Sequence changes in a minibinder against Bdellovibrio bacteriovorus aldehyde-activating protein

Target sequence: MKILKGSCHCKNIEVEVGIETDPANLQPRSCDCDFCVKHHAAYVSDPRGFLKIQYKSESLLGLYKQGTGTADFIFCQNCGILVGVIYKTPATIYGAVHSHILEANFQEEVTVSPKKLDKQAKTQRWEEVWFPDVMLGP

Starting binder: GLEAVLKSGDYEKMLEYYKELVERMREIAKRYPEYEKIYARAKRRYEFYYELVGRESKESKEQLIAQIKALDALVKELE

Predicted complex (target, then binder):
Amino acid sequence: MKILKGSCHCKNIEVEVGIETDPANLQPRSCDCDFCVKHHAAYVSDPRGFLKIQYKSESLLGLYKQGTGTADFIFCQNCGILVGVIYKTPATIYGAVHSHILEANFQEEVTVSPKKLDKQAKTQRWEEVWFPDVMLGP
Amino acid sequence: GLEAVLKSGDYEKMLEYYKELVERMREIAKRYPEYEKIYARAKRRYEFYYELVGRESKESKEQLIAQIKALDALVKELE
């Protein structure tokens, strides 16, 4: 398992990811929805890995819902950087991380259109594709 | 038992219960190698929640409760 690290710009939110796939073989997913386009956002995840998100205080953790309101986008309340996205279930938290905040080189991004999926199809895809092991805390 | 530990709201008691589940899961993974990844994930989560002792949040306590329930059910099924 390879460990990648990253943070928002002010470093008040830090991330660590464990991935089984070599970063050089990962294609970040550039989402074409209006929100993600405005952020120039692309995401990486590994269903065999983990995502740890740590923040210096509760007030620094920004959460934003859009569309169906099923997932939360995570951003830094101080510097505004989008960090990732999570989907909470009773059993676990699934997530993906904004590839541009990670200290790693990836393959060319691929455009994806999750907005074309209904809620059930979105959540099923997240459970199959995203990190299934998300740890979120101070 | 499980319900008493969860109703206590005591982070350290819940963490101790979870630690014992992780140790039981380690023994299961020795017998059934297909569970090694589940053991590794549980151990990683335990270490994360252990680091938060004394500064745990409502969110981290809720995560620990969810993990205890999931691992307890699995361990009891496989033993």

All structures and binding effects here are predictions, as none of these binders has been made or tested.

1. R44Y/R45M/F48E alters binder helix 3. Both arginines pair with target Asp133 and touch Met135, while Phe48 rests against target Lys52, Gln54, Met135 and Leu136. The mutant is far less likely to bind, by the model. No reliable pose emerges, perhaps because salt bridges and aromatic packing disappear together.

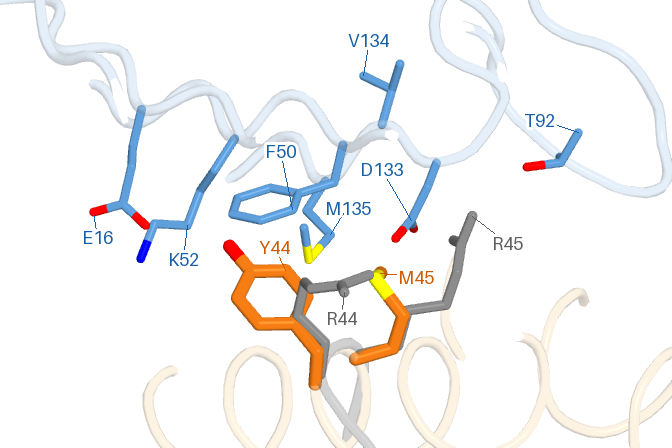
R44Y/R45M overlaid on the earlier pose near target Phe50, Asp133 and Met135, with old side chains gray, new ones orange and target residues blue. Each close-up shows one of several predicted models, with close polar atoms joined by dashes; the discussion ignores those that don't recur across predictions.

2. F48H alone replaces the ring lying against target Lys52, Gln54, Met135 and Leu136. The change is computed to be unfavorable. Histidine keeps Met135 and hydrogen-bonds to the Leu136 backbone, but binder Gln63 loses its bond there. A smaller, polar ring probably covers this patch less well.

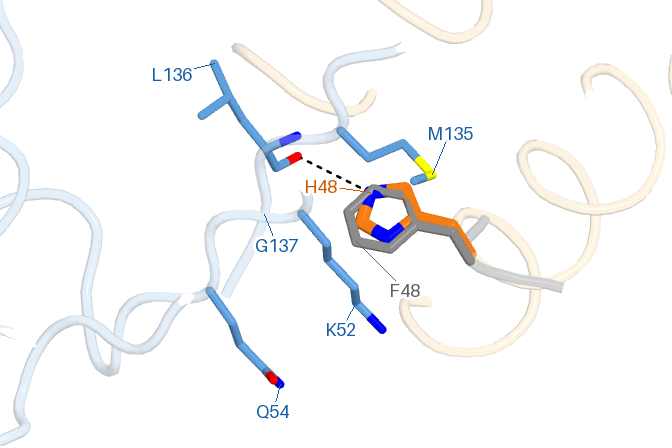
F48H beside target Lys52, Gln54, Met135 and Leu136.

3. A70V enlarges a helix 4 residue with no stable target contact. The mutant ranks better and becomes the baseline. Valine reaches target Ala91, probably adding a little nonpolar burial.

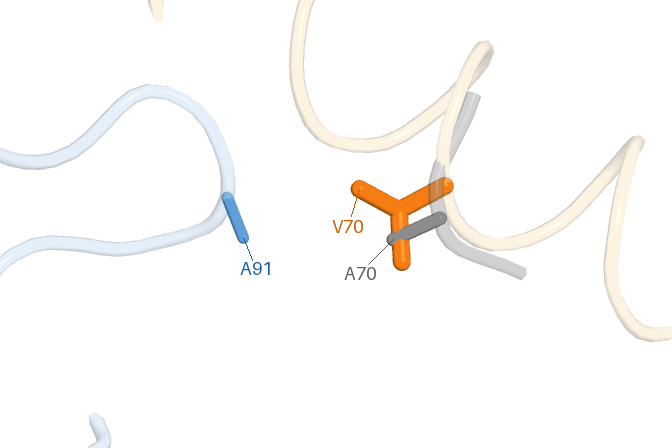
A70V beside target Ala91.

4. In K37R/L52Q/E59H, binder Lys37 starts without a lasting contact, Leu52 touches target Pro138, and Glu59 pairs with target Lys88 and touches Leu136. The set is expected to help and is carried forward. Arg37 lies against target Arg48 despite their like charges, Gln52 touches Gly137 and bonds to the Pro138 backbone, and His59 packs against Leu61 and Leu136. These gains may outweigh the lost salt bridge, though their shares are unknown.

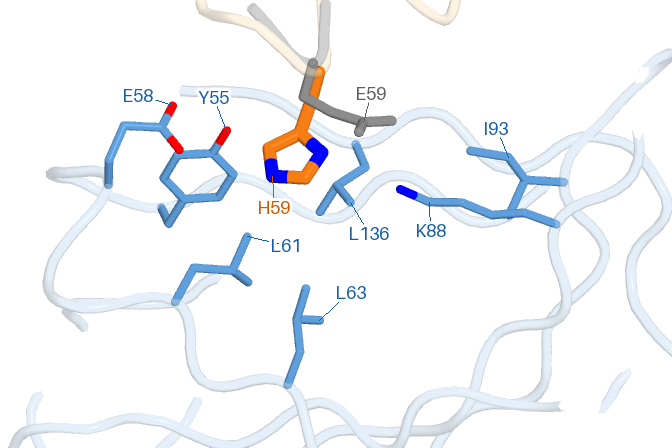
E59H among target Leu61, Lys88 and Leu136.

5. H59V removes the binder ring that touches target Leu61 and Leu136. The mutant ranks worse. Valine reaches only Leu136, and binder Gln52 and Ser57 lose hydrogen bonds, suggesting that histidine also steadies its neighbors.

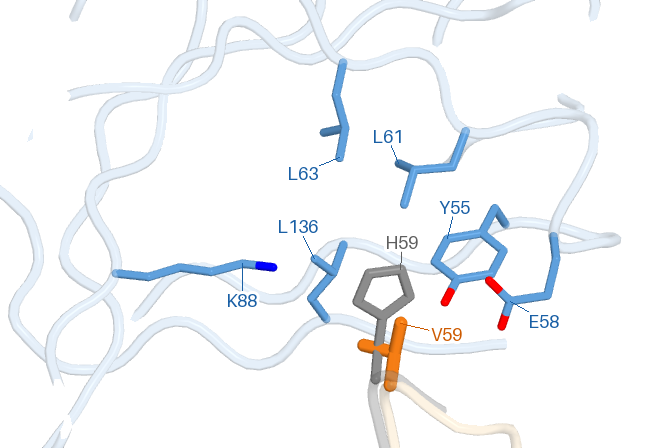
H59V near target Leu61 and Leu136.

6. Q63W replaces a helix 4 glutamine that touches target Ile93 and Leu136 and bonds to the latter's backbone. The change is computed to be strongly unfavorable. Tryptophan meets Thr92 and Ile93 but loses the bond, and binder Gln52 and Ser57 lose theirs. Its bulk may displace this part of the interface.

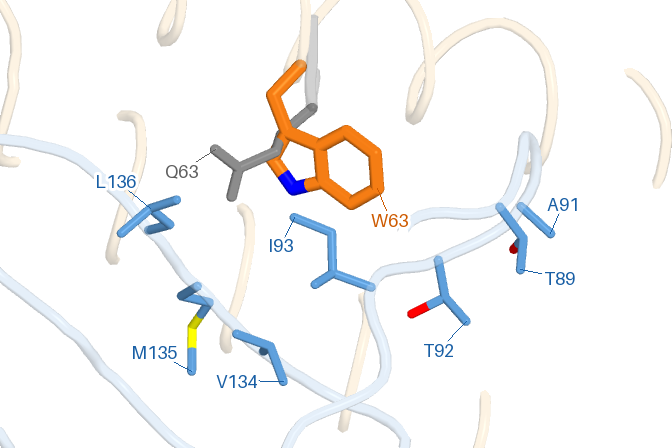
Q63W near target Thr92, Ile93 and Leu136.

7. R41L/S57F/H59L changes binder Arg41, bonded to the target Pro47 backbone; loop residue Ser57, bonded to target Tyr55 and Glu58; and His59, against target Leu61 and Leu136. The combination is expected to hurt greatly. Leu41 moves to target Phe50, Phe57 packs against Glu58 and Pro138, and Leu59 keeps only Leu136. Nonpolar contacts apparently cannot replace the lost hydrogen bonds.

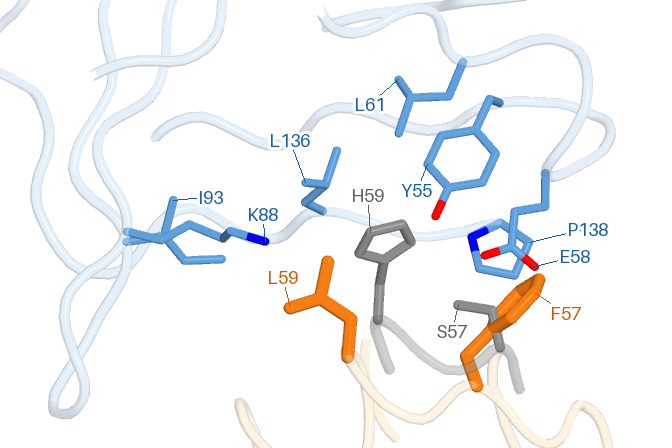
H59L/S57F near target Tyr55, Glu58 and Leu136.

8. Q52A/H59E/V70A replaces the binder residues contacting target Gly137 and Pro138, Leu61 and Leu136, and Ala91, respectively. The mutant ranks far worse. Glu59 regains the salt bridge to target Lys88, but Ala52 only grazes Pro138 and Ala70 has no stable partner. The ion pair seems a poor exchange.

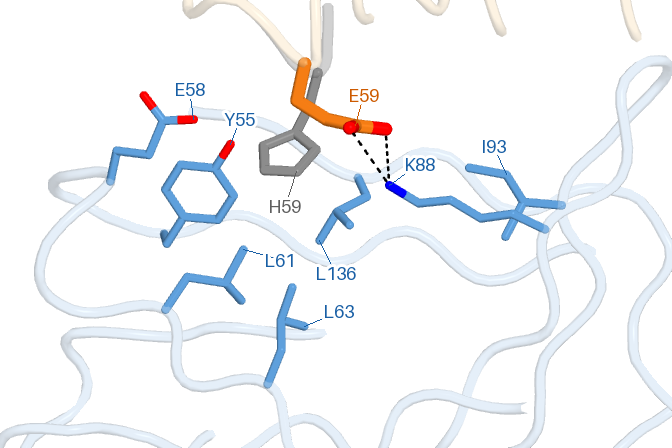
E59 introduced by H59E, near target Glu58, Leu61 and Lys88.

9. E12K reverses a charge on helix 2, at a position without target contacts. The mutant ranks about the same, and the baseline stays. Lysine also finds no partner, which probably explains the indifference.

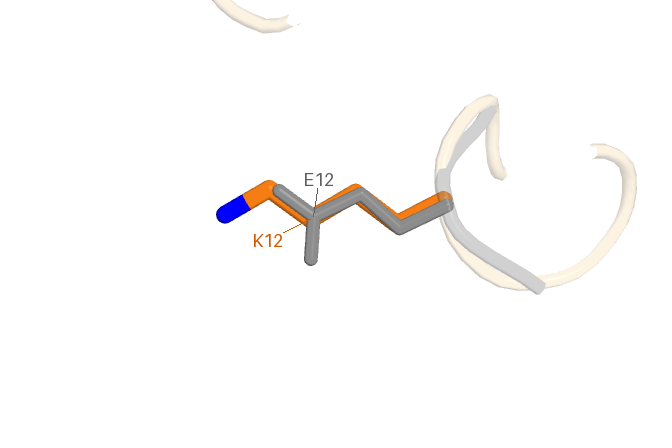
E12K, with no target residue close enough to draw.

10. E20N/Y49F/I65V/A66S changes three binder residues lacking stable target contacts, plus Ala66, which grazes target Pro90. By the model, the mutant is more likely to bind, and it becomes the baseline. Ser66 bonds to the Pro90 backbone, and binder His59 now bonds to target Glu58 in place of Ser57. The serine is a plausible contributor, but indirect effects of the other changes cannot be excluded.

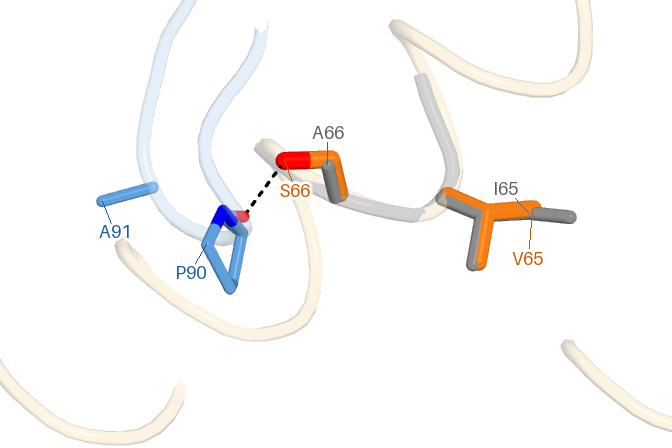
A66S/I65V near target Pro90 and Ala91.

11. F48W/Q52S/E62F/S66V alters binder Phe48 on the target Met135 patch, Gln52 and Ser66 at the target Pro138 and Pro90 backbones, and Glu62, paired with target Lys88. The set is computed to be highly unfavorable. Trp48 adds Gly137, Phe62 meets Lys88 and Ile93, and Val66 touches Ala91, while Ser52 disengages. Losing two backbone bonds and a salt bridge probably outweighs the extra packing.

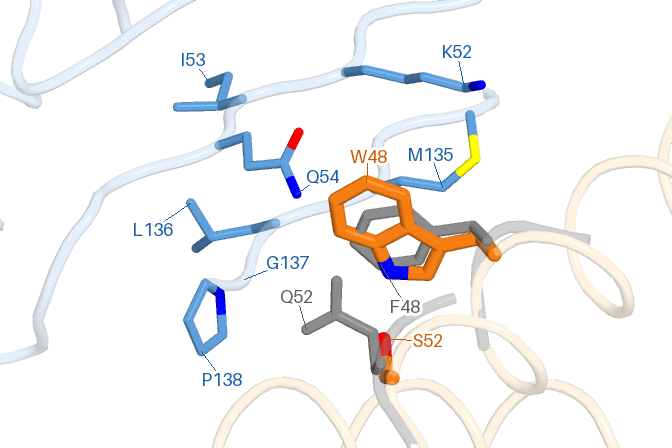
F48W/Q52S near target Met135, Gly137 and Pro138.

12. Q52F replaces the binder amide that touches target Gly137 and Pro138 and bonds to the Pro138 backbone. The mutant is much less likely to bind, by the model. Phenylalanine touches both residues but cannot make the bond, and binder Glu62 loses its salt bridge. Packing alone appears insufficient here.

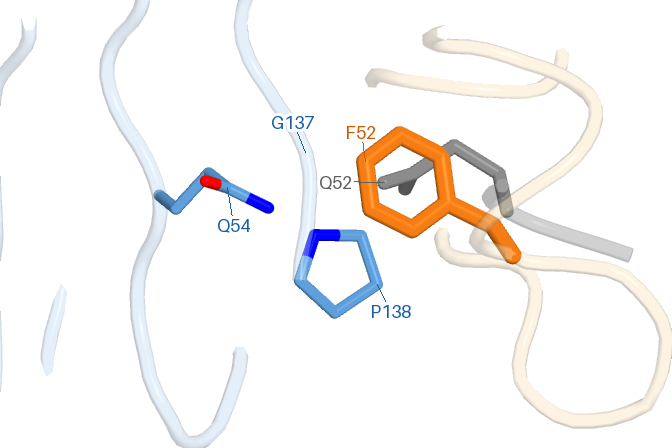
Q52F beside target Gly137 and Pro138.

13. In R41M/F48I/S66Y, binder Arg41 initially skims target Pro47, Pro132 and Asp133, Phe48 covers the target Met135 patch, and Ser66 bonds to target Pro90. The mutant ranks far worse. Met41 touches Asp133 and Tyr66 bonds along the target backbone from Thr89 to Thr92, but Ile48 loses Gln54 and Leu136. Weaker central packing may be responsible, although no change is isolated.

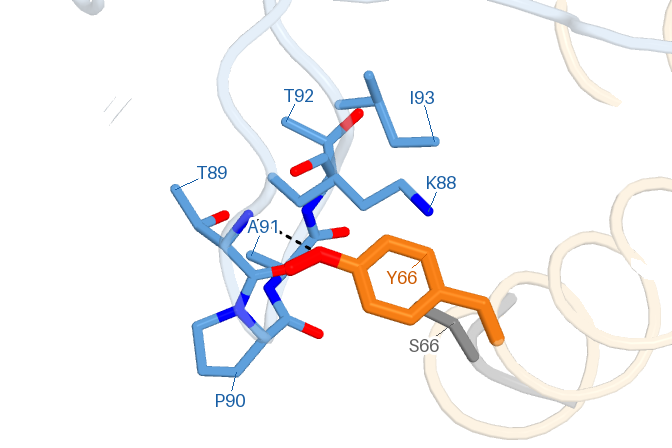
S66Y along target Thr89, Pro90, Ala91 and Thr92.

14. R45F/Q52H/H59D/V70I replaces binder Arg45, which engages target Thr92, Pro132, Asp133 and Met135, along with the residues contacting target Pro138, Leu61 and Ala91, respectively. The set is expected to hurt badly. His52 keeps the backbone bond, but Phe45 only packs and Ile70 barely reaches Ala91. Asp59 pairs with target Lys88 while approaching the like-charged Glu58. Repulsion and the loss of arginine's bonds may both matter.

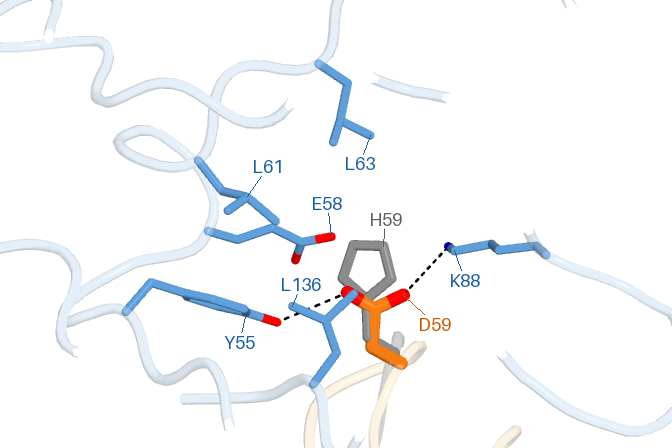
H59D near target Tyr55, Glu58 and Lys88.

15. N20G/Q52S/S66A shortens binder Asn20, which has no target partner, and Gln52 and Ser66, bonded to the target Pro138 and Pro90 backbones. The changes are computed to be unfavorable. Ser52 and Ala66 merely graze those prolines. The missing bonds are a likely cause, and glycine may also loosen helix 2.

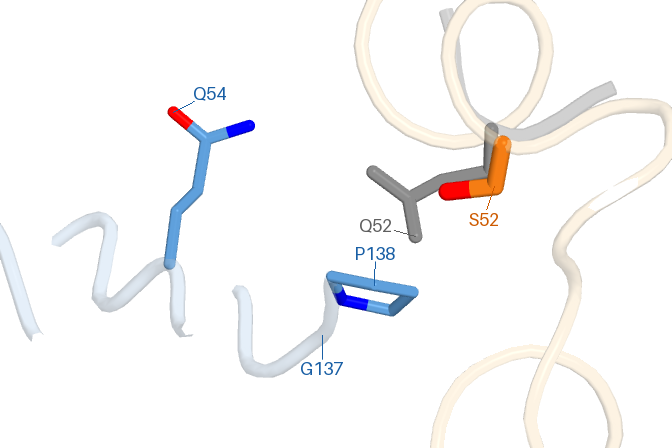
Q52S beside target Gly137 and Pro138.

16. Y18F/R41H/Q52F/Q67N changes binder Tyr18, without target contact; Arg41, lightly touching the target near Asp133; and Gln52 and Gln67, bonded to the target Pro138 and Ala91 backbones. The mutant ranks much worse. His41 bonds to Asp133, but Phe52 only packs and the shorter Asn67 loses contact. Q52F, strongly unfavorable by itself, could account for the result.

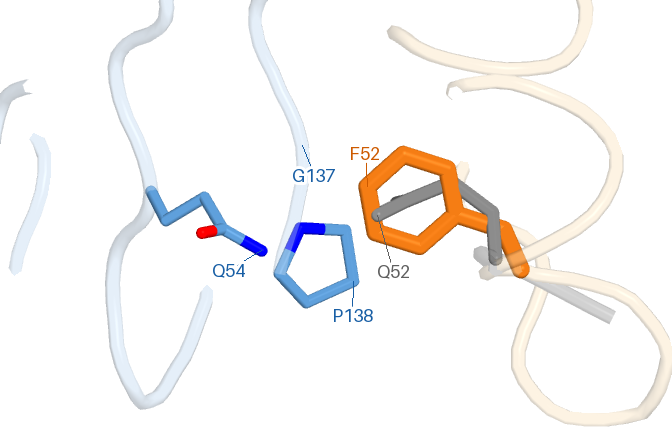
Q52F near target Gln54, Gly137 and Pro138.

17. R41V/R45Q/V70I alters binder Arg41, at the interface edge; Arg45, bonded to target Thr92, Pro132 and Asp133; and Val70, against target Ala91. The model makes this mutant far less likely to bind. Val41 touches Asp133 and Ile70 keeps Ala91, while Gln45 retains only a hydrogen bond to Asp133. A neutral amide probably cannot sustain arginine's network.

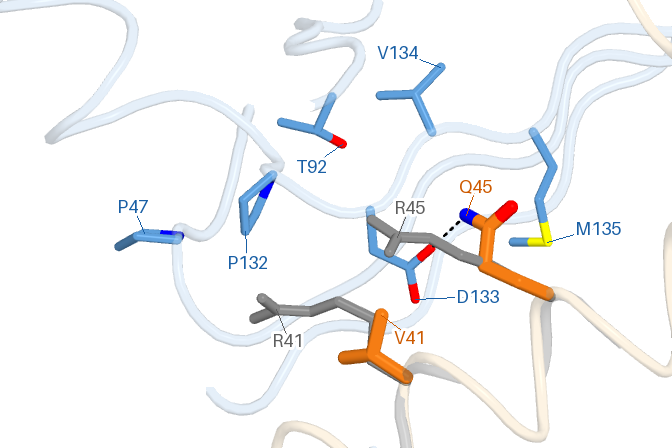
R45Q/R41V near target Thr92, Pro132 and Asp133.

18. R37K/H59E/Q63K/S66R replaces the binder residues contacting target Arg48; Glu58, Leu61 and Leu136; Ile93 and Leu136; and Pro90, respectively. The combination is computed to be very unfavorable. Lys37 and Arg66 find no stable partner, Lys63 keeps the backbone bond without the packing, and Glu59 sits against target Glu58. Lost packing and repulsion plausibly add together.

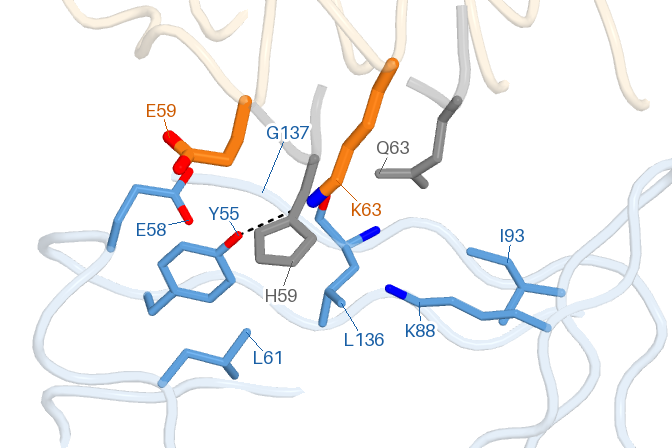
H59E/Q63K near target Glu58, Ile93 and Leu136.

19. Q52E/E62R/Q67M/V70D changes binder Gln52, bonded to target Pro138; Glu62, paired with target Lys88; and Gln67 and Val70, both at target Ala91. The set is expected to hurt substantially. Glu52 turns to pair with target Lys52, Arg62 faces the like-charged Lys88, and Met67 and Asp70 lack stable contacts. Helix 4 probably loses much of its hold on the target.

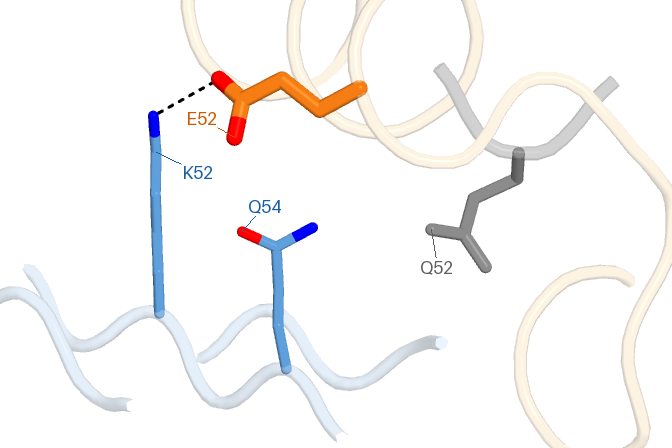
Q52E near target Lys52 and Gln54, with the old binder overlaid on the new pose.

The best design is mutant 10, which carries E20N/K37R/Y49F/L52Q/E59H/I65V/A66S/A70V. It ranks far better than the starting binder, and its interface is predicted with confidence.

Final binder: GLEAVLKSGDYEKMLEYYKNLVERMREIAKRYPEYERIYARAKRRYEFFYEQVGRESKHSKEQLVSQIKVLDALVKELE

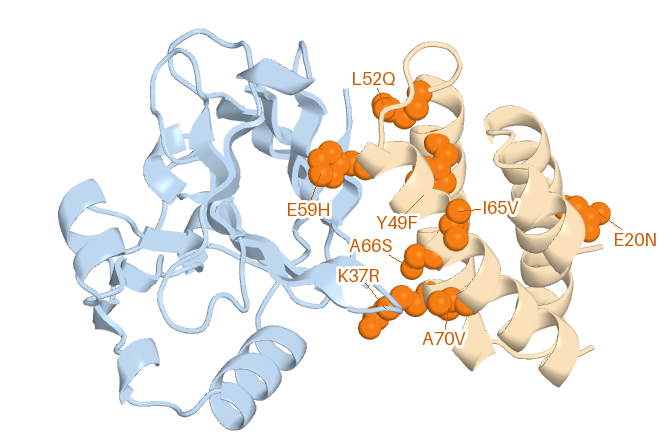
The final complex, with the target pale blue, the binder pale orange and side chains differing from the start as orange spheres.

On binder helix 3, the predictions favor arginines at 44 and 45 facing target Asp133, phenylalanine at 48 over Met135 and Leu136, and glutamine at 52 reaching the Pro138 backbone. The following loop offers Ser57 to target Tyr55. On helix 4 they favor histidine at 59 beside target Glu58, Leu61 and Leu136, and glutamate at 62 opposite Lys88. Binder Gln63, Ser66 and Gln67 supply hydrogen bonds to the target backbone at Leu136, Pro90 and Ala91, and Val70 adds a small nonpolar contact with Ala91.

Single changes support the choices at 48, 52, 59, 63 and 70, while the others rest on combined mutants. The predictions disfavor bulky aromatics in place of Gln52 or Gln63 and smaller side chains at 48 or 59. Less directly, they argue against neutralizing Arg45, placing an acid at 59 near target Glu58, or placing a positive charge at 62 near target Lys88.